A lysine on one of the target's loops stood out at this site, because several residues of the starting binder converged on it. The target was a bacterial DUF1653 domain-containing protein, possibly just one domain of it, and the binder was a nanobody. The structures were all models, and every effect on binding came from calculation, not experiment.

Target sequence: MSDLITPGKYMHYKGNVYEVLGTAKHSETEEDLVLYFPAKTPGQLWVRPLAMFLEYIELNGEKTQRFKKIQ

Starting nanobody: QVQLVESGGGLVQAGGSLRLACIASGRTSSIKAMAWFRQAPGKEREFVAAITWRSGRTYYGESVKGRFTISRDNAKNTVYLQMNRLKPEDTAVYFCAADIDREYGNLEPSGFDFWGQGTQVTVSS

Numbering runs sequentially along each chain, with no antibody scheme applied. That lysine was target K14, and the nanobody reached it through CDR3, with salt bridges from D99 and D113 and backbone hydrogen bonds from D101 and G111. Next to it, the target's strands presented H12, N16, Y18, W46 and R48 to binder residues 101 to 104. Each trial was built on the best design so far, which I'll call the parent sequence.

Trial 1 assessed D99L in CDR3, and the binder was predicted to underperform the parent sequence. The aspartate had formed a salt bridge with target K14, and with leucine the binder could not be placed reliably. Leucine is similar in size but uncharged, so losing that pairing was the likely cause.

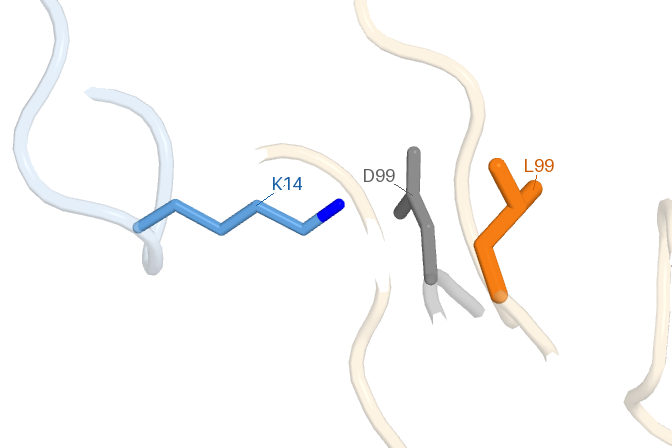
D99L beside target K14, with the old side chain in gray, the new one in orange and target residues in blue. Dashes in these pictures mark polar contacts in a single prediction; the text goes by what most predictions agree on, which may be fewer bonds.

Consider trial 2, S55T in CDR2. Predicted affinity was neither raised nor lowered appreciably. Neither serine nor threonine made a lasting contact with the target, so the extra methyl group presumably had nothing to act on. The parent sequence kept its serine.

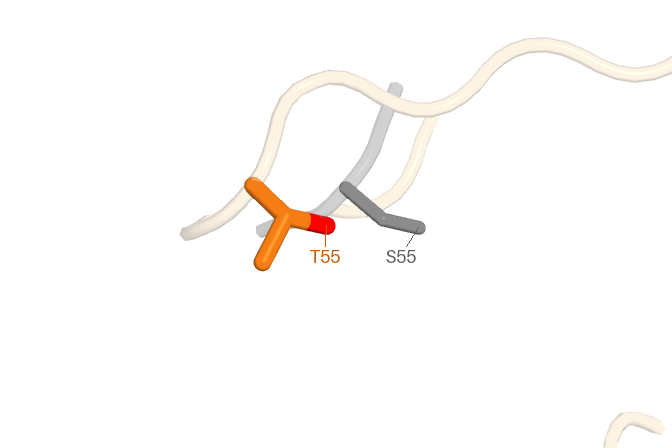
S55T, with no target residue near enough to be drawn.

Let's talk about trial 3, D101S in CDR3. It hurt predicted binding. D101 had formed salt bridges with target R48 and R66, hydrogen-bonded to H12, rested against Y13 and R66, and bonded to K14 through the backbone. The serine version gave no dependable model of the complex, probably because a small neutral hydroxyl cannot stand in for a carboxylate between arginines.

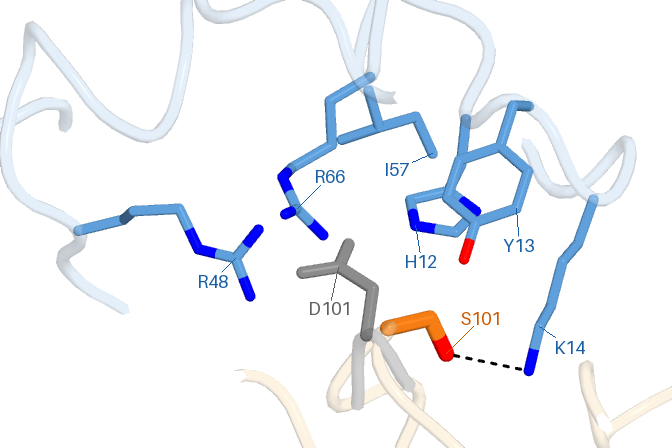
D101S with target H12, Y13, K14, R48, I57 and R66.

Trial 4 assessed E103R with Y104A, both in CDR3, and the modelled binder underperformed the parent sequence. E103 had hydrogen-bonded to target H12, N16 and Y18 and lain against K14, while Y104 had leaned on W46. Afterwards, the binder's position was uncertain. A positive charge near K14 and the loss of an aromatic ring were both plausible causes, and this trial could not separate them.

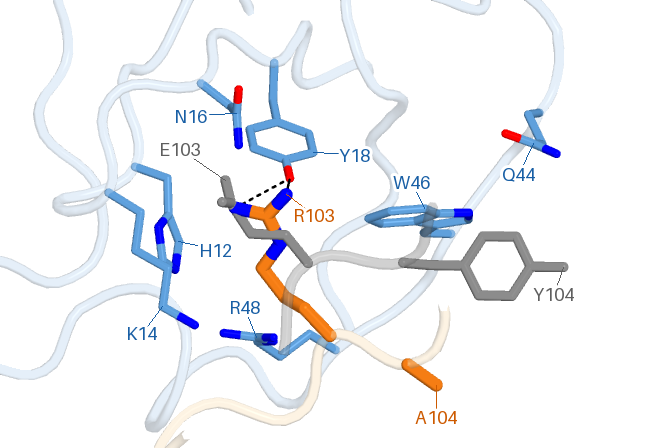
E103R and Y104A with target H12, K14, N16, Y18, Q44, W46 and R48.

Consider trial 5, Y104D. Relative to the parent sequence, predicted affinity was raised. Where the tyrosine had only leaned on target W46, the aspartate touched Y18, P38 and W46 and hydrogen-bonded to Y18. Its neighbor E103 gave up its bond to H12 but gained a salt bridge with K14 and a backbone hydrogen bond to Y36. The shorter, polar side chain seemed to let this stretch of the loop settle better against the target's strands. Y104D was carried forward.

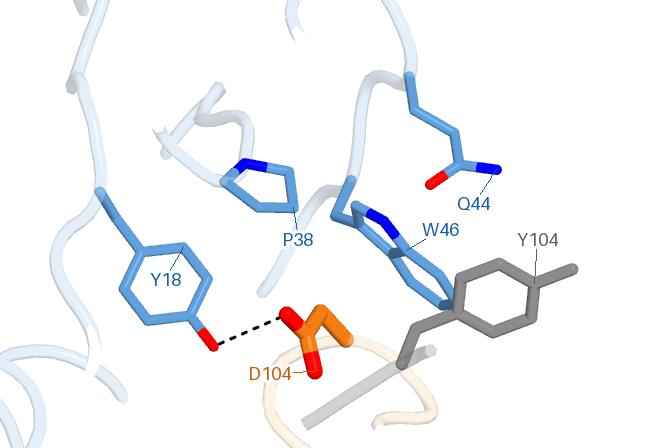
Y104D with target Y18, P38, Q44 and W46.

Let's talk about trial 6, D104V. It hurt binding in the model. Valine still touched target P38 and W46 but lost Y18, having no side-chain group that could accept a hydrogen bond. Binder E103 also slipped back, regaining its bond to H12 and its contact with N16 while losing the K14 salt bridge and the Y36 bond. Being small was apparently not enough at 104.

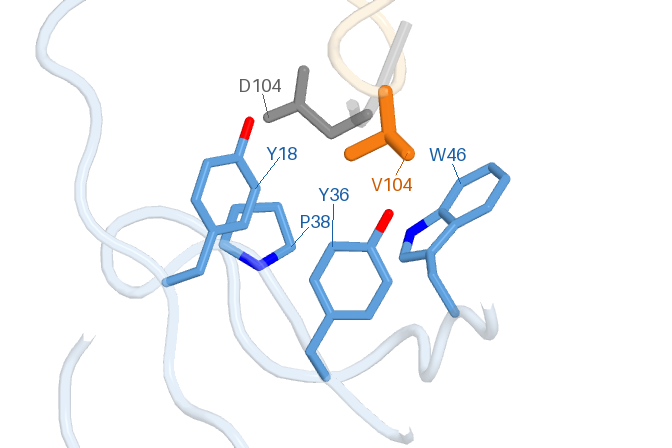
D104V with target Y18, Y36, P38 and W46.

Trial 7 assessed G111A in CDR3, and the binder was predicted to perform like the parent sequence. Alanine kept the backbone hydrogen bond to target K14, which needs no particular side chain, and binder E103 recovered its bond to H12. The methyl group was tolerated without clear benefit, so glycine stayed.

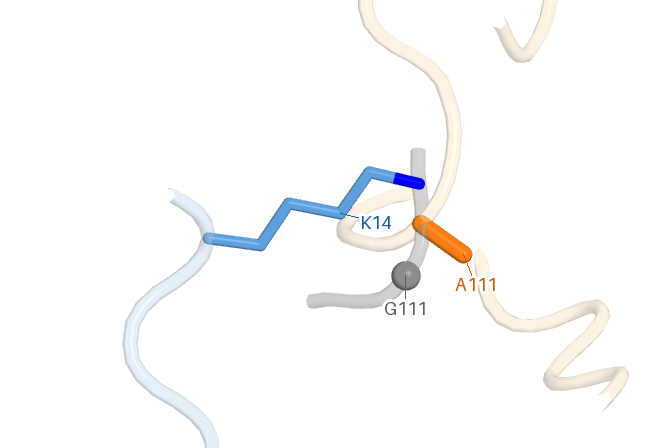
G111A beside target K14.

Consider trial 8, E103P. Computed affinity was raised over the parent sequence. The glutamate's salt bridge with target K14 and its hydrogen bonds to N16 and Y18 all disappeared. Proline instead nestled among H12, Y18, Y36 and F67 and kept the backbone hydrogen bond to Y36. My reading is that this aromatic cluster suited a compact nonpolar ring better than a carboxylate, which is costly to strip of water, and proline may also have stiffened the loop. E103P joined Y104D in the parent sequence.

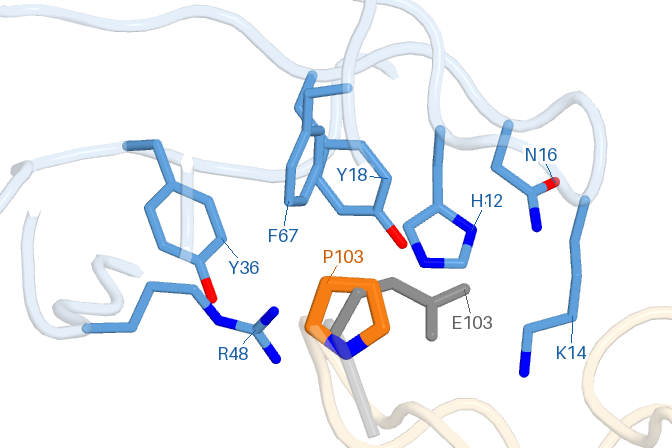
E103P with target H12, K14, N16, Y18, Y36, R48 and F67.

Let's talk about trial 9, R102E with D104I, both in CDR3. The pair hurt predicted binding badly. R102 had made a backbone hydrogen bond to target R48, and D104 had bonded to Y18 and touched P38 and W46. No reliable arrangement emerged for the variant. Isoleucine could not keep the Y18 bond, but the charge reversal at 102 may have contributed too.

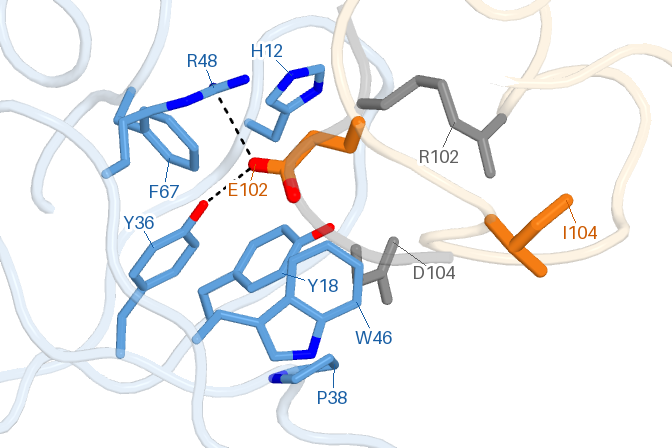
R102E and D104I with target H12, Y18, Y36, P38, W46, R48 and F67.

Trial 10 assessed D99E, and the modelled binder performed like the parent sequence. Glutamate kept the salt bridge with target K14, and framework residue Q1 picked up a contact with target L59. Set beside the leucine result, this suggested that charge mattered more than length at 99. The change was not adopted at this point.

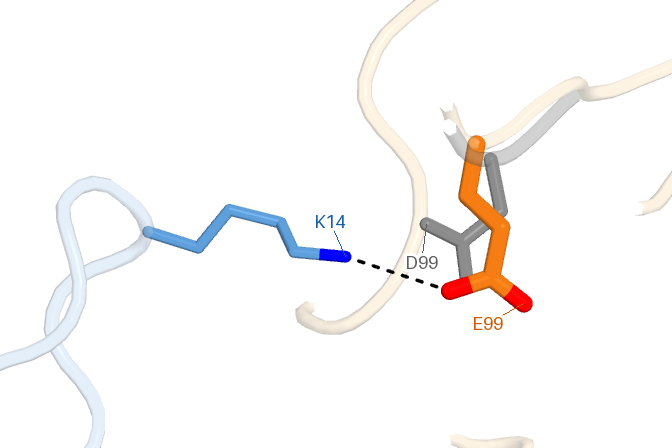
D99E beside target K14.

Consider trial 11, D104L. Predicted affinity was lowered sharply. The aspartate had bonded to target Y18 and fitted against P38 and W46, whereas with leucine the complex could not be modelled with confidence. Leucine branches at the same carbon as aspartate but is bulkier and nonpolar, so this again pointed to a preference for a compact hydrogen-bond acceptor, however hydrophobic the surroundings looked.

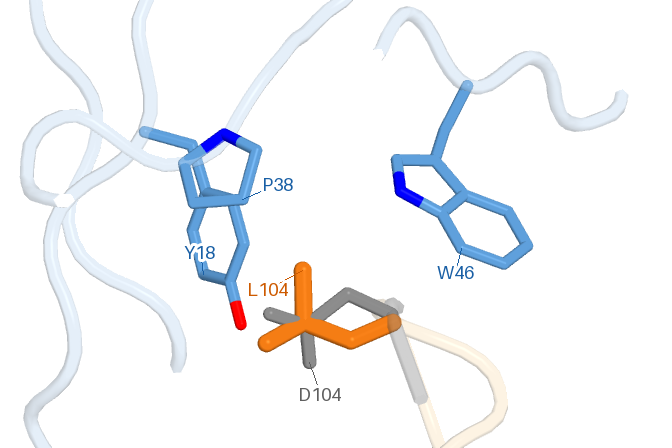
D104L with target Y18, P38 and W46.

Let's talk about trial 12, D99E with G105P, both in CDR3. Together they helped predicted binding. E99 kept the salt bridge with target K14, and P105 sat against W46, which the glycine had only grazed. Binder R102 lost its backbone bond to R48. Since D99E alone had been neutral on the same parent sequence, the proline probably supplied the gain, by covering the tryptophan and perhaps restraining the loop. Both changes were carried forward.

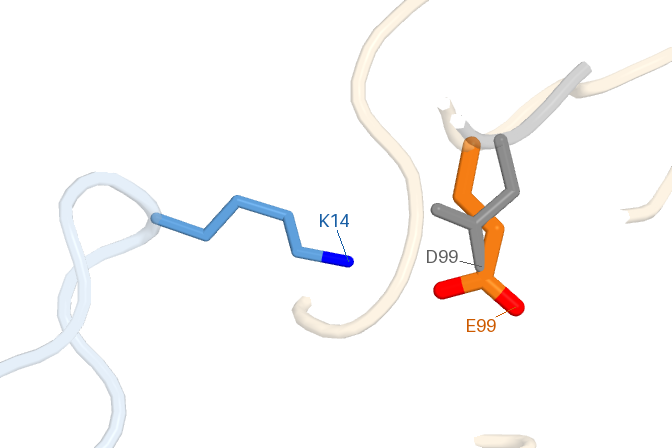
D99E beside target K14.

Trial 13 assessed I100V with D104E, both in CDR3, and the binder was predicted to fall far short of the parent sequence. I100 had only brushed target Y13, I57, L59 and R66, while valine made firmer contact with I57. E104 still touched Y18, P38 and W46 but no longer hydrogen-bonded to Y18, and binder D113 lost its close fit against K14. Glutamate may have been too long to make the Y18 bond, although the valine could share the blame.

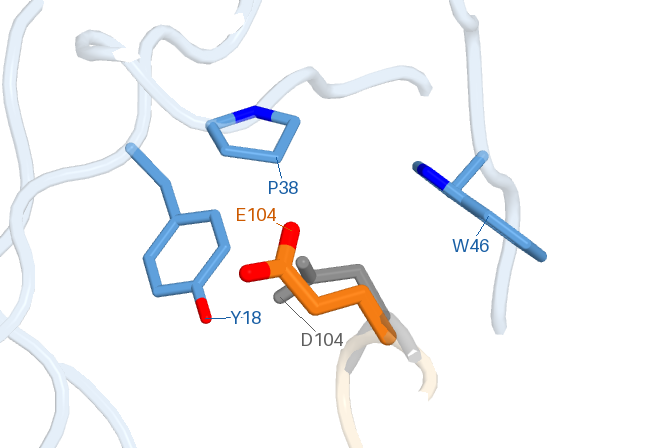
D104E with target Y18, P38 and W46.

Consider trial 14, R102Y. Relative to the parent sequence, computed affinity was greatly lowered. Arginine and tyrosine alike made only glancing contact with target R48, and elsewhere binder D113 no longer lay against K14. Those small differences did not explain so large a drop.

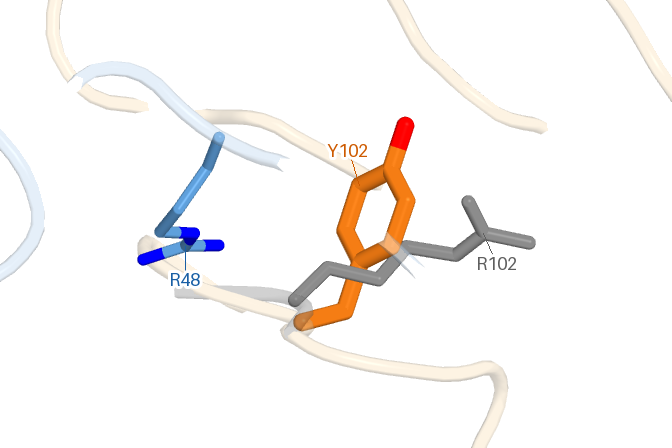
R102Y beside target R48.

Let's talk about trial 15, D101E. It hurt predicted binding severely. Glutamate kept the salt bridges with target R48 and R66 and the hydrogen bonds to H12 and K14, and even added side-chain contact with those last two. The losses came elsewhere: R27 in CDR1 lost a salt bridge that it made with target E58 in the parent sequence, and binder D113 stopped nestling against Y13 and K14. The extra methylene may have nudged the rest of the nanobody out of place. Taken with the serine result, this suggested that 101 needed both aspartate's charge and its length.

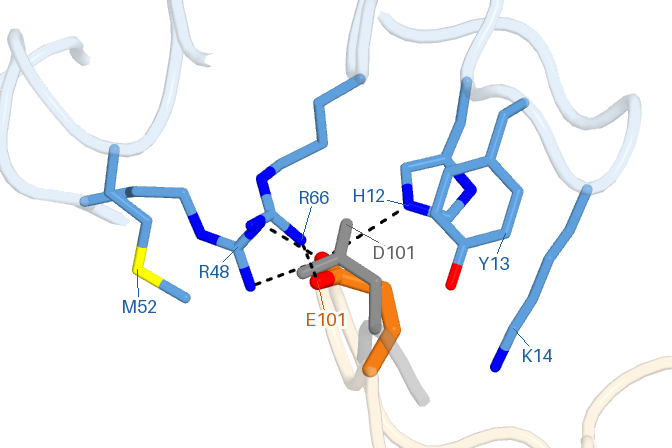
D101E with target H12, Y13, K14, R48, M52 and R66.

Trial 16 assessed R27N in CDR1 with D113I in CDR3, and the modelled binder greatly underperformed the parent sequence. R27 had paired with target E58, while D113 had paired with K14, hydrogen-bonded to Y13 and lain against both. With those charges removed, no trustworthy binding mode was found. Either loss could have been responsible, or both.

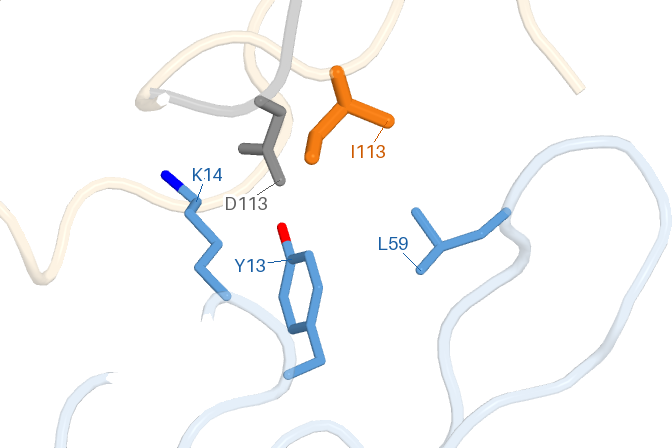
D113I with target Y13, K14 and L59.

Consider trial 17, P103Y. Predicted affinity was lowered by a wide margin. Proline had fitted among target H12, Y18, Y36 and F67, with a backbone bond to Y36, and the tyrosine variant had no well-defined placement. An aromatic ring might seem a natural partner for that cluster, but it was probably too large, and it also gave up proline's backbone restraint.

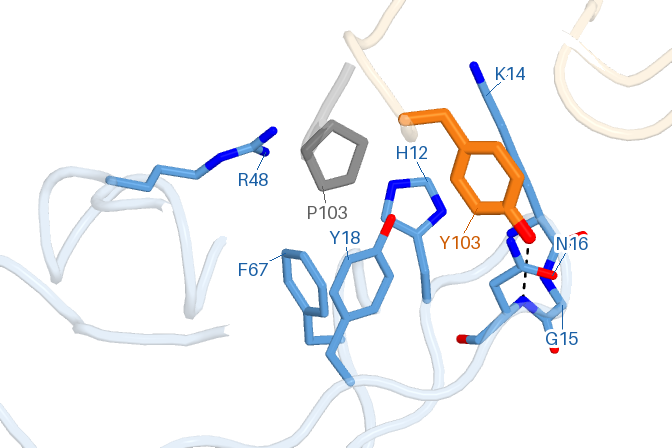
P103Y with target H12, K14, G15, N16, Y18, R48 and F67.

Let's talk about trial 18, P105Q with G111N. The combination hurt predicted binding. Q105 still touched target W46. N111 kept the backbone bond to K14, lay against that lysine and added a hydrogen bond to N16, while binder D113 lost its snug contact with K14. The new contacts brought no net benefit. A looser loop at 105 or crowding near K14 could account for that, but neither change was tested alone.

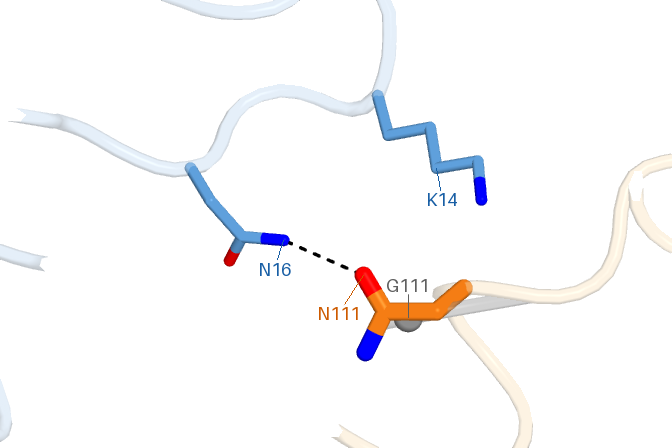
G111N with target K14 and N16.

Trial 19 assessed P103Q, and the binder was predicted to perform far below the parent sequence. Proline's fit against target H12, Y18, Y36 and F67 gave way to a complex too uncertain to interpret. Like the original glutamate, glutamine is flexible and polar, and the result supported the idea that this spot preferred a small, rigid, nonpolar residue.

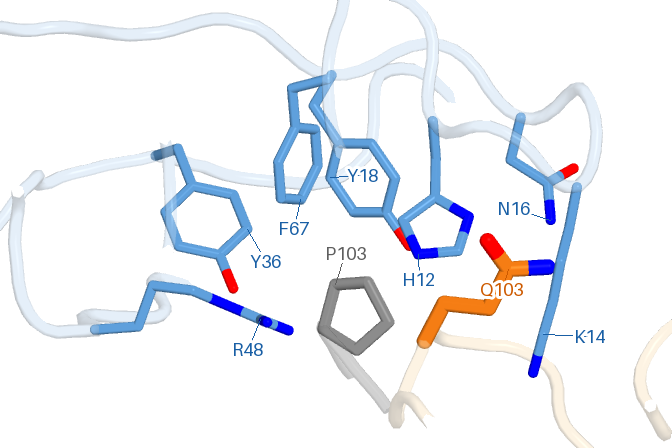
P103Q with target H12, K14, N16, Y18, Y36, R48 and F67.

The best design overall came from trial 12 and carried D99E, E103P, Y104D and G105P. It was predicted to bind far better than the starting nanobody, though the modelled interface was only moderately confident.

Final nanobody: QVQLVESGGGLVQAGGSLRLACIASGRTSSIKAMAWFRQAPGKEREFVAAITWRSGRTYYGESVKGRFTISRDNAKNTVYLQMNRLKPEDTAVYFCAAEIDRPDPNLEPSGFDFWGQGTQVTVSS

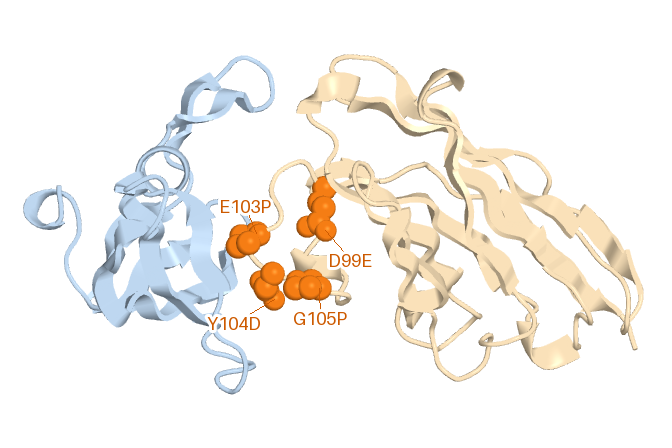
The whole final complex, with the target in pale blue, the binder in pale orange and the side chains that differ from the start as orange spheres.

For this target, the predictions favored a CDR3 that met the basic residues with acids and the aromatic ones with compact side chains. Target K14 was served by aspartate or glutamate at binder 99, by D113, and by the backbone at 111, where glycine and alanine both fitted. Target R48 and R66 called specifically for aspartate at binder 101. On the aromatic surface, the models preferred proline at binder 103 against H12, Y18, Y36 and F67, aspartate at 104 to bond with Y18, and probably proline at 105 against W46. Binder R27 paired with target E58, and Q1 and S110 added hydrogen bonds to E58 and N16, but their individual worth was not established.

The predictions argued against removing the charge at 99, shortening or lengthening 101, putting bulky or flexible polar residues at 103, and using hydrophobic residues at 104. They also favored leaving R102 alone, despite its slight contact. Extra hydrogen bonds and salt bridges did not guarantee better predicted binding, and side-chain length and fit often seemed to matter as much.